Mutations in a minibinder against a TAL effector repeat-containing protein

The starting design is a 79-residue, three-helix minibinder that lies against a largely helical target, a TAL effector repeat-containing protein from Burkholderiaceae (possibly one domain of it). All effects on binding are estimated from modeled structures and have not been tested experimentally.

Target: MQAVLDYEQVFRQRGFARVDIIKITGNDGGAQALKAVIVHGSTLNERGYSGANIVKIAGNGGGARAIEAVVMHGPTLCERGYSRTDIVKITDNNGGAQALKAVFEHGPAFTQAGRSNEDIVDMAARIGAAGQIRKMAAQLSKRQ

Starting design: SPLMAWLNFLIPLTLPLLVVLAEKITNPAIREELERIIAEQKAKAKKLETAEEKERGIAELARIFEKYSEKRKEERRRQ

This is the structural model for those sequences.
């Protein structure tokens, strides 16, 4: 008996939502995001990201860049105490690559100023976060 | 193997992407063309056995997704 591919079965078995698939198809960069998942997804999967996590990282505007940013910076962020859930949360918005890069670049300054990793994730896990984080980091520098 | 498990995840990810894309295409000729391609690719996917075959099949699905995503963008620009 041959295995039969079934899209309804895939949604139930894999735990990812149809909305995440719709987001990839709706973005101008969806094909680039799919290619990034194909090239990098096994690496992220071996690091403990589920297929559902990877689809969420890929599913917003700039999703290819978000996948690449997680590949590049994820291990260092985990060493600093961020969970994989935190990293997915930061990247699951349009511009998530830039938000993750801003956390990578400026997170230590916020920690030194007394902010928890939880606070930093909350700042980063929203649309437009990268610009806000860079602005706040510049203000920390002026305080000396 | 971990590679084979990942390849077996990618096929049922990529095929639904094509199905959802076809649902968004408004030009009936282009949608019908993509629907025929999806049916062909579903049949091919059942026969992919080795990692190399699966990798080639996934690469083809990704090229199809890119091609028809571009056609969908062209439709959107005309609205």
């Amino acid at each position: 008996m041959q295995a039969v591919l079934d899209y309804e079965q895939v949604f139930r078995q894999r735990g990812f939502a149809r909305v995440d698939i719709i987001k990839i198809t709706g973005n101008d960069g969806g094909a680039q995001a799919l290619k990034a998942v194909i090239v990098h997804g096994s690496t992220l999967n071996e690091r403990g990201y589920s297929g559902a996590n990877i689809v969420k990282i890929a599913g917003n505007g700039g999703g290819a860049r978000a996948i690449e940013a997680v590949v590049m910076h994820g291990p260092t962020l985990c060493e600093r105490g961020y969970s994989r859930t935190d990293i997915v949360k930061i990247t699951d918005n349009n511009g998530g690559a830039q938000a993750l890069k801003a956390v990578f670049e400026h997170g230590p300054a916020f920690t030194q100023a007394g902010r928890s990793n939880e606070d930093i994730v909350d700042m980063a896990a929203r649309i437009g976060a990268a610009g806000q984080i860079r602005k706040m980091a510049a203000q920390l520098s002026k305080r000396q | 193997s971990p590679l084979m498990a990942w390849l077996n995840f990618l096929i049922p990810l990529t095929l639904p992407l094509l199905v959802v894309l076809a649902e968004k295409i408004t030009n009936p000729a282009i949608r019908e063309e993509l629907e025929r391609i999806i049916a062909e690719q579903k049949a091919k996917a059942k026969k992919l056995e080795t990692a190399e075959e699966k990798e080639r099949g996934i690469a083809e699905l990704a090229r199809i997704f890119e091609k028809y995503s571009e056609k969908r963008k062209e439709e959107r620009r005309r609205q």

Binder helix 1 makes most of the contacts, setting W6, F9, L10, L13, L17 and V20 against a mostly nonpolar surface. Helix 3 adds packing through I58 and F65, and salt bridges from E66 to target K35 and from R76 to target D28. All mutations are in the binder, and each variant is compared with its parent, the best design up to that point.

The first variant combines N8E, T14Y and L15F. N8 grazes target R14, T14 grazes target L34, and L15 rests on target Y7. With these mutations, the binder is predicted to hold the target far less firmly. No reliable pose emerges. The two aromatic rings may be too bulky, but their effects cannot be separated from that of the new charge.

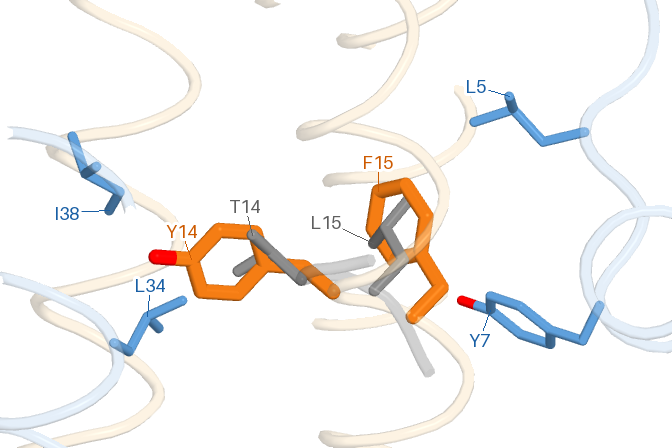
T14Y and L15F overlaid on the parent's pose near target Y7, L34 and I38, with old side chains gray, new ones orange and target residues blue. Each close-up shows one of several predicted models, with close polar atoms joined by dashes; the description keeps to bonds found in a majority of the models.

L15D, L17Y and I58L replace residues that contact, respectively, target Y7, the patch formed by target I21, I24, T25 and L34, and target I38. This variant seems, in the model, to bind much less strongly than the parent. Its placement is uncertain, and both a carboxylate at a packing position and a large ring in the patch are plausible causes.

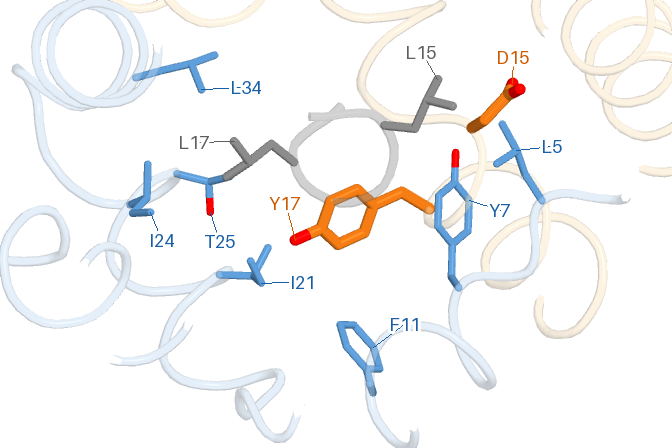
L17Y and L15D overlaid on the parent's pose near target Y7, I21, I24, T25 and L34.

L13I, L17S and E23I alter the leucine against target V55, the leucine in that patch, and a glutamate with no lasting contact. The modeling suggests that together they greatly loosen binding. No convincing complex forms, perhaps because serine is too small and polar to cover the patch.

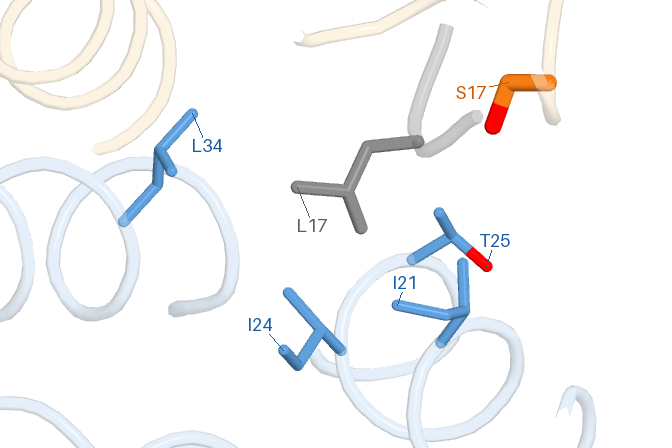
L17S overlaid on the parent's pose near target I21, I24, T25 and L34.

L13I and L17F change the same two leucines, now alongside P16K, which removes a proline lying against target Y7 and F11. The predicted association deteriorates sharply. With no dependable pose, altered nonpolar shapes and the added positive charge remain competing explanations.

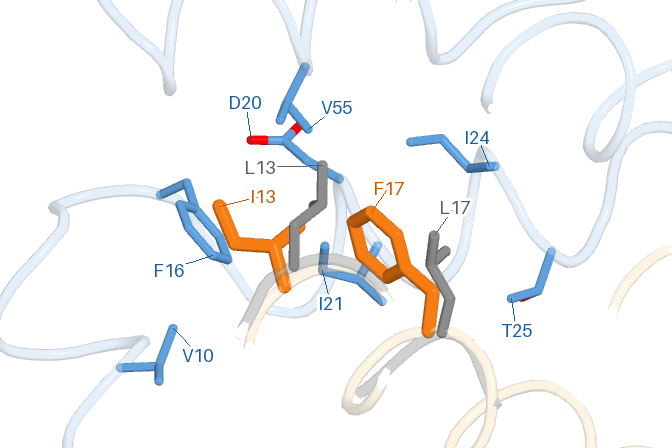
L17F and L13I overlaid on the parent's pose near target I21, I24, T25 and V55.

I11V, L17N and V19A change a residue without a stable contact, the patch leucine, and a valine touching target Y7. The binder is expected to hold the target far less firmly. Its position is unresolved, and a polar amide among nonpolar target side chains is a likely contributor.

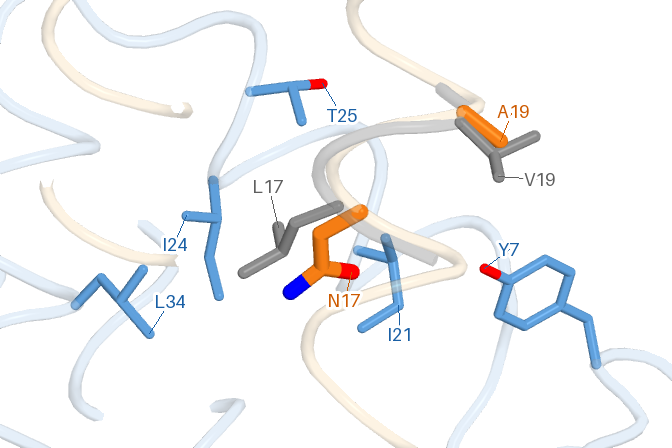
L17N and V19A overlaid on the parent's pose near target Y7, I21, I24 and L34.

V20N alone replaces a valine nestled against target I21, I22 and T25. This variant is predicted to bind much less strongly than the parent. The model finds no reliable arrangement, probably because asparagine gives up water there while the isoleucine side chains offer no hydrogen bonds in return.

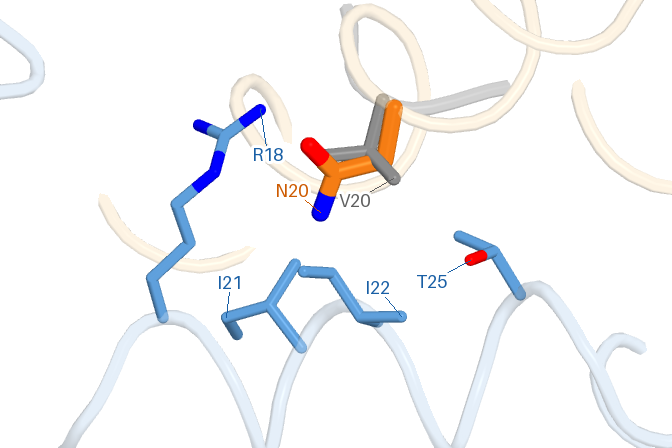
V20N overlaid on the parent's pose near target I21, I22 and T25.

L15P, E66T and K73E affect the contact with target Y7, the contacts with target A31 and K35, and the contact with target D28. Modeling suggests that they loosen binding substantially. No pose is well supported. Proline could disrupt helix 1, threonine cannot form the salt bridge, and glutamate could repel target D28.

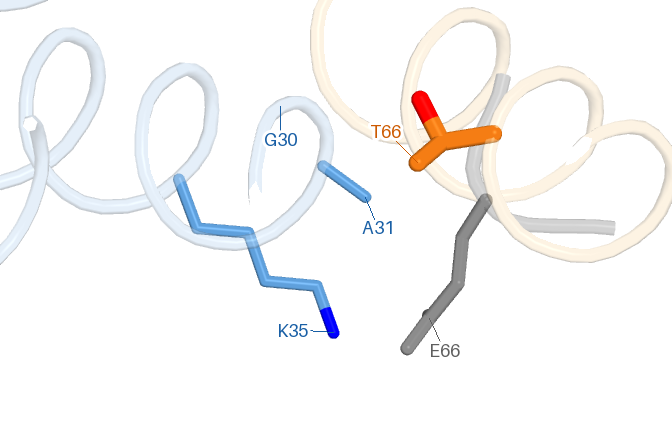
E66T overlaid on the parent's pose near target G30, A31 and K35.

N8Q, F9M and I38A change the asparagine grazing target R14, the ring lying on target R14, F16 and G51, and a helix 2 isoleucine with no persistent target contact. The computed association deteriorates markedly. The binder has no clear placement, possibly because it loses the flat ring or some internal support from helix 2.

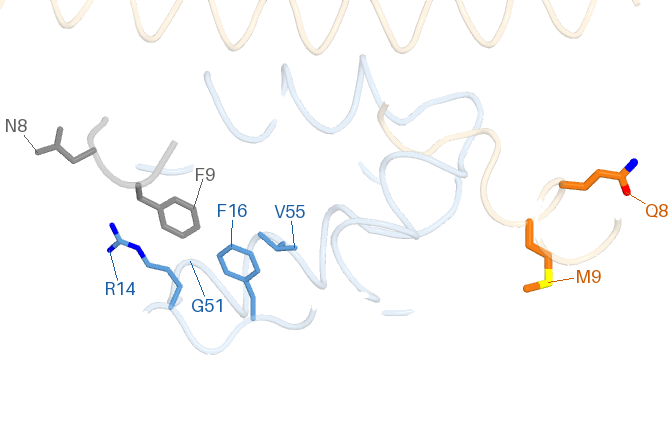
F9M and N8Q overlaid on the parent's pose near target R14, F16 and G51.

F65L alone changes the helix 3 ring that covers target T25, G30, A31 and L34. With F65L, the binder is predicted to hold the target far less firmly. No trustworthy pose results. Leucine is also nonpolar, so the site probably needs the breadth of a ring to lie across its small glycine and alanine residues.

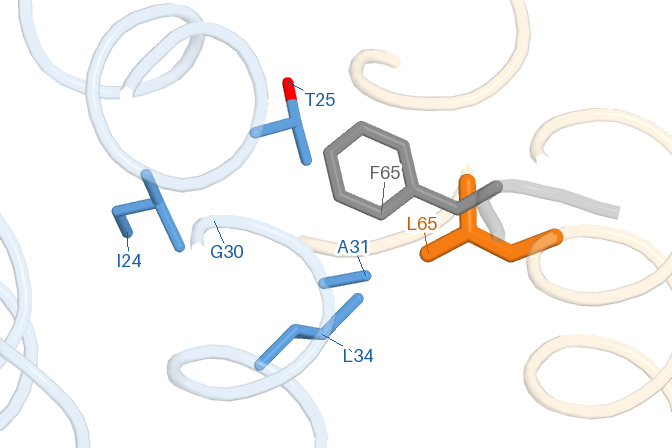
F65L near target T25, G30, A31 and L34.

P12L, T14I and K24R replace a proline on target V10, the threonine grazing target L34, and a lysine on target T25. This variant seems, by prediction, to bind more strongly, and it becomes the parent. L12 keeps the contact with target V10, I14 now packs against target L34, and R24 only brushes target I22, T25 and G26. Added nonpolar contact and a more regular helix could both help, but no mutation is isolated.

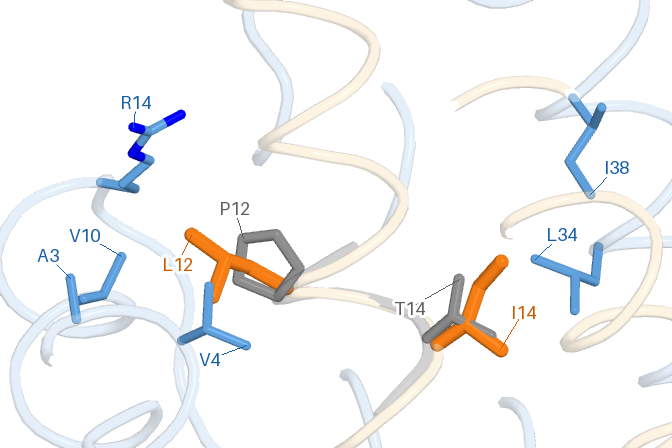
P12L and T14I near target V10, L34 and I38.

R76K changes the arginine paired with target D28. The modeled complex suggests that binding is essentially unchanged, and the parent is retained. The lysine makes only a glancing contact with target D28, so this salt bridge appears dispensable, at least while the positive charge remains.

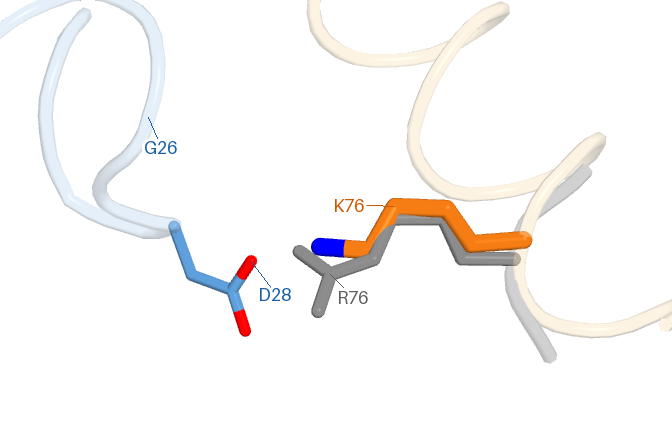
R76K near target G26 and D28.

L13A shortens the leucine against target V55. With L13A, the predicted association deteriorates greatly. The alanine touches target F11 instead, and binder V20 loses contact with target I21. A methyl group probably leaves a gap that lets helix 1 shift.

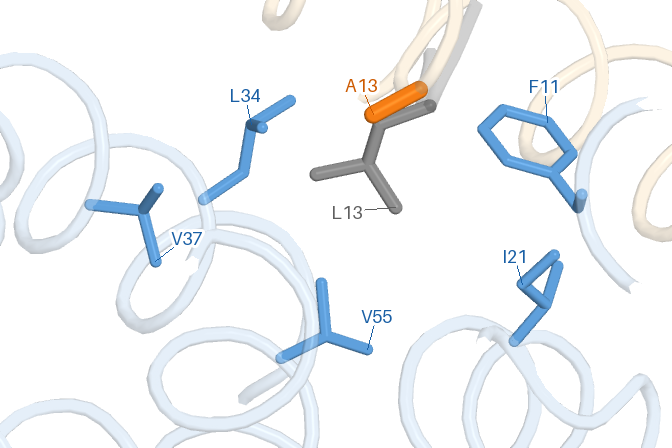
L13A near target F11, I21 and V55.

L10Q, P16Q and L17K replace residues lying on target I38, on target Y7 and F11, and on the patch around target I24. The binder is expected to hold the target much less firmly. No credible pose remains, consistent with the cost of burying polar and charged groups, although the individual contributions are unknown.

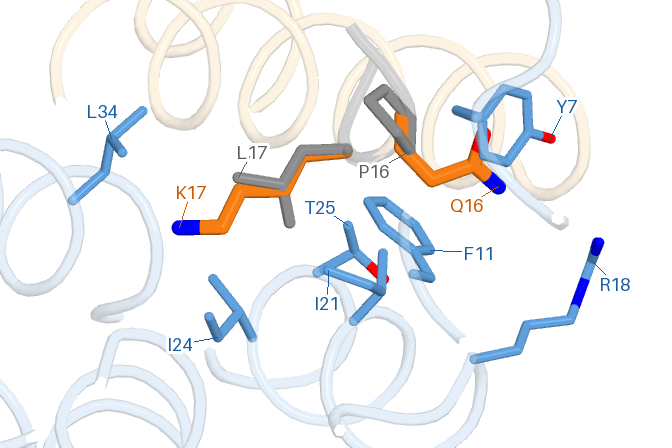
L17K and P16Q overlaid on the parent's pose near target Y7, F11, I21, I24 and L34.

L17Y alone enlarges the residue on target I21, I24, T25 and L34. This variant is predicted to bind far less strongly than the parent. Tyrosine reaches the same four residues, but binder V20 loses target I21, suggesting that the ring displaces its neighbor. Every variant that replaces L17 fares badly, which fits a site matched to leucine in both size and polarity, though only tyrosine is examined alone.

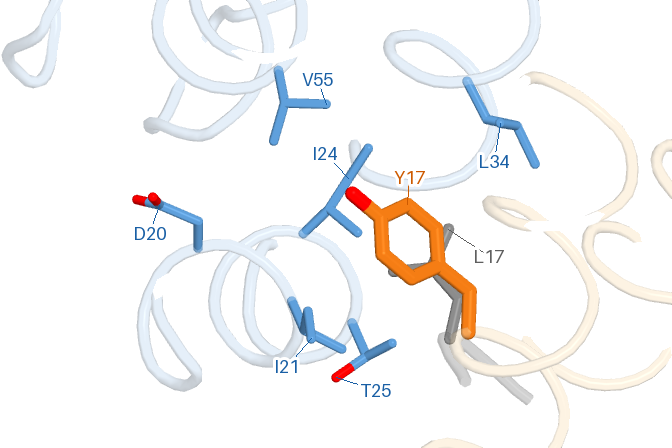
L17Y near target I21, I24, T25 and L34.

K73R changes a lysine that, in this parent, packs against target D28 and hydrogen-bonds to its backbone. The modeled complex suggests little change in binding, and the mutation is not kept. Arginine preserves both interactions, so either long, basic side chain appears to suit this target loop.

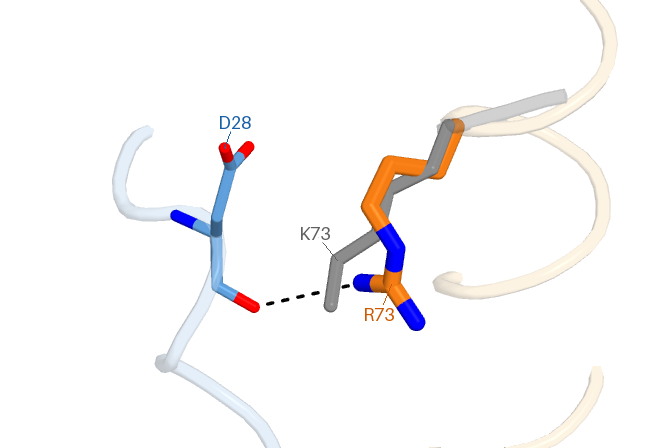
K73R beside target D28.

P16E replaces the proline against target Y7 and F11. With P16E, the predicted association improves, and this variant becomes the parent. The glutamate lies along target F16 and I21 and forms a salt bridge with target R18. The gain probably reflects this pairing, perhaps aided by removing a proline from the helix. The earlier lysine and glutamine could not form that bridge, but both came with L17 mutations.

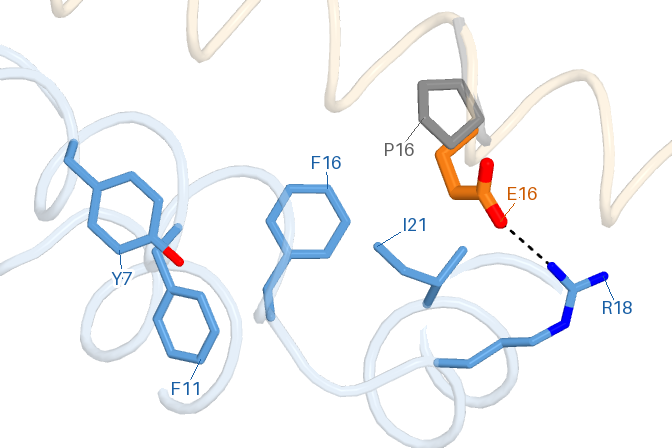
P16E near target Y7, F11, F16, R18 and I21.

V20I, I58K and K73L alter the residues on target I21, I22 and T25, on target I38, and on target D28. The binder is predicted to hold the target far less firmly. I20 loses target T25, K58 scarcely reaches target I38, and L73 has no stable contact. Binder R24 gains a hydrogen bond to target T25, but binder R72 loses its bond to that residue's backbone, and binder E66 leaves target A31. Helix 3 seems to lose much of its grip, though no single mutation can be blamed.

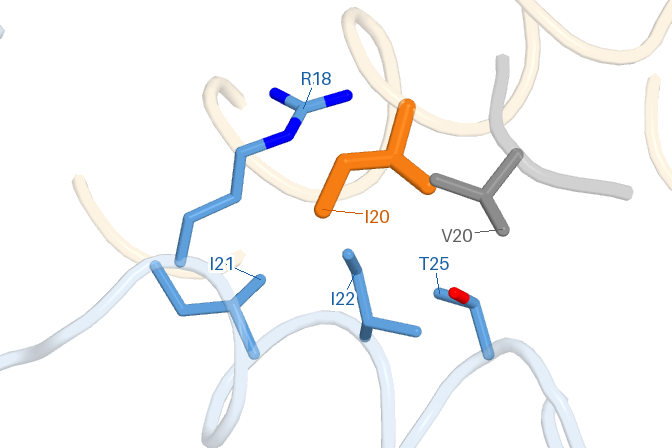
V20I near target I21, I22 and T25.

L12V shortens a leucine that now only skims target R14 and F16. This variant seems, in the model, to bind about as strongly as the parent and is not carried forward. Valine contacts target Y7, V10 and F11, while binder M4, L13 and L15 gain target A3, F16 and Y7, respectively. However, binder E16 loses target R18 and I21, and binder R72 loses its hydrogen bond to target T25. The gains and losses may cancel.

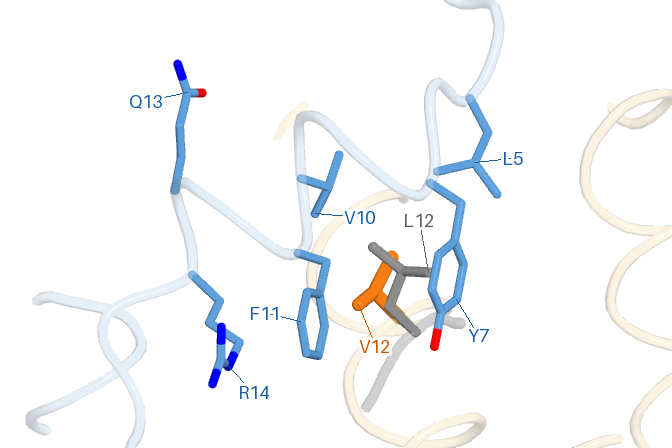
L12V near target Y7, V10, F11 and R14.

The best design carries P12L, T14I, P16E and K24R. It is predicted to bind far better than the starting design, with a confidently modeled interface.

Final design: SPLMAWLNFLILLILELLVVLAERITNPAIREELERIIAEQKAKAKKLETAEEKERGIAELARIFEKYSEKRKEERRRQ

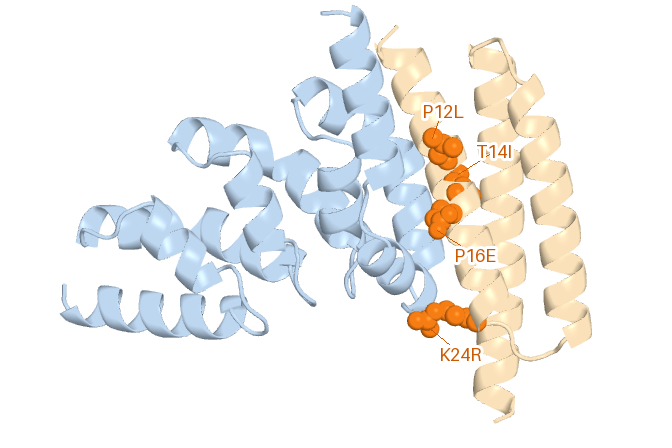
The final complex, with the target pale blue, the binder pale orange and side chains that differ from the start shown as orange spheres.

The predictions favor a closely fitted nonpolar face on binder helix 1, with leucine at 13 against target V55, leucine at 17 in the patch around target I24, and valine at 20 against target I21, I22 and T25. On helix 3, they favor the ring of F65 over target A31 and L34. Binder W6 spans target V37, G41, S42, N45 and I54 but is never varied, and the supporting packing of binder F9, L10, I14 and I58 is examined only in combinations.

Around this core, the models favor glutamate at binder position 16, which joins binder E23 in pairing with target R18. They retain binder E66 opposite target K35 and binder R72 at the target T25 backbone, and they accept lysine or arginine at binder positions 73 and 76 and leucine or valine at 12. They disfavor shrinking binder L13 or F65, enlarging L17, and placing polar side chains in the nonpolar core.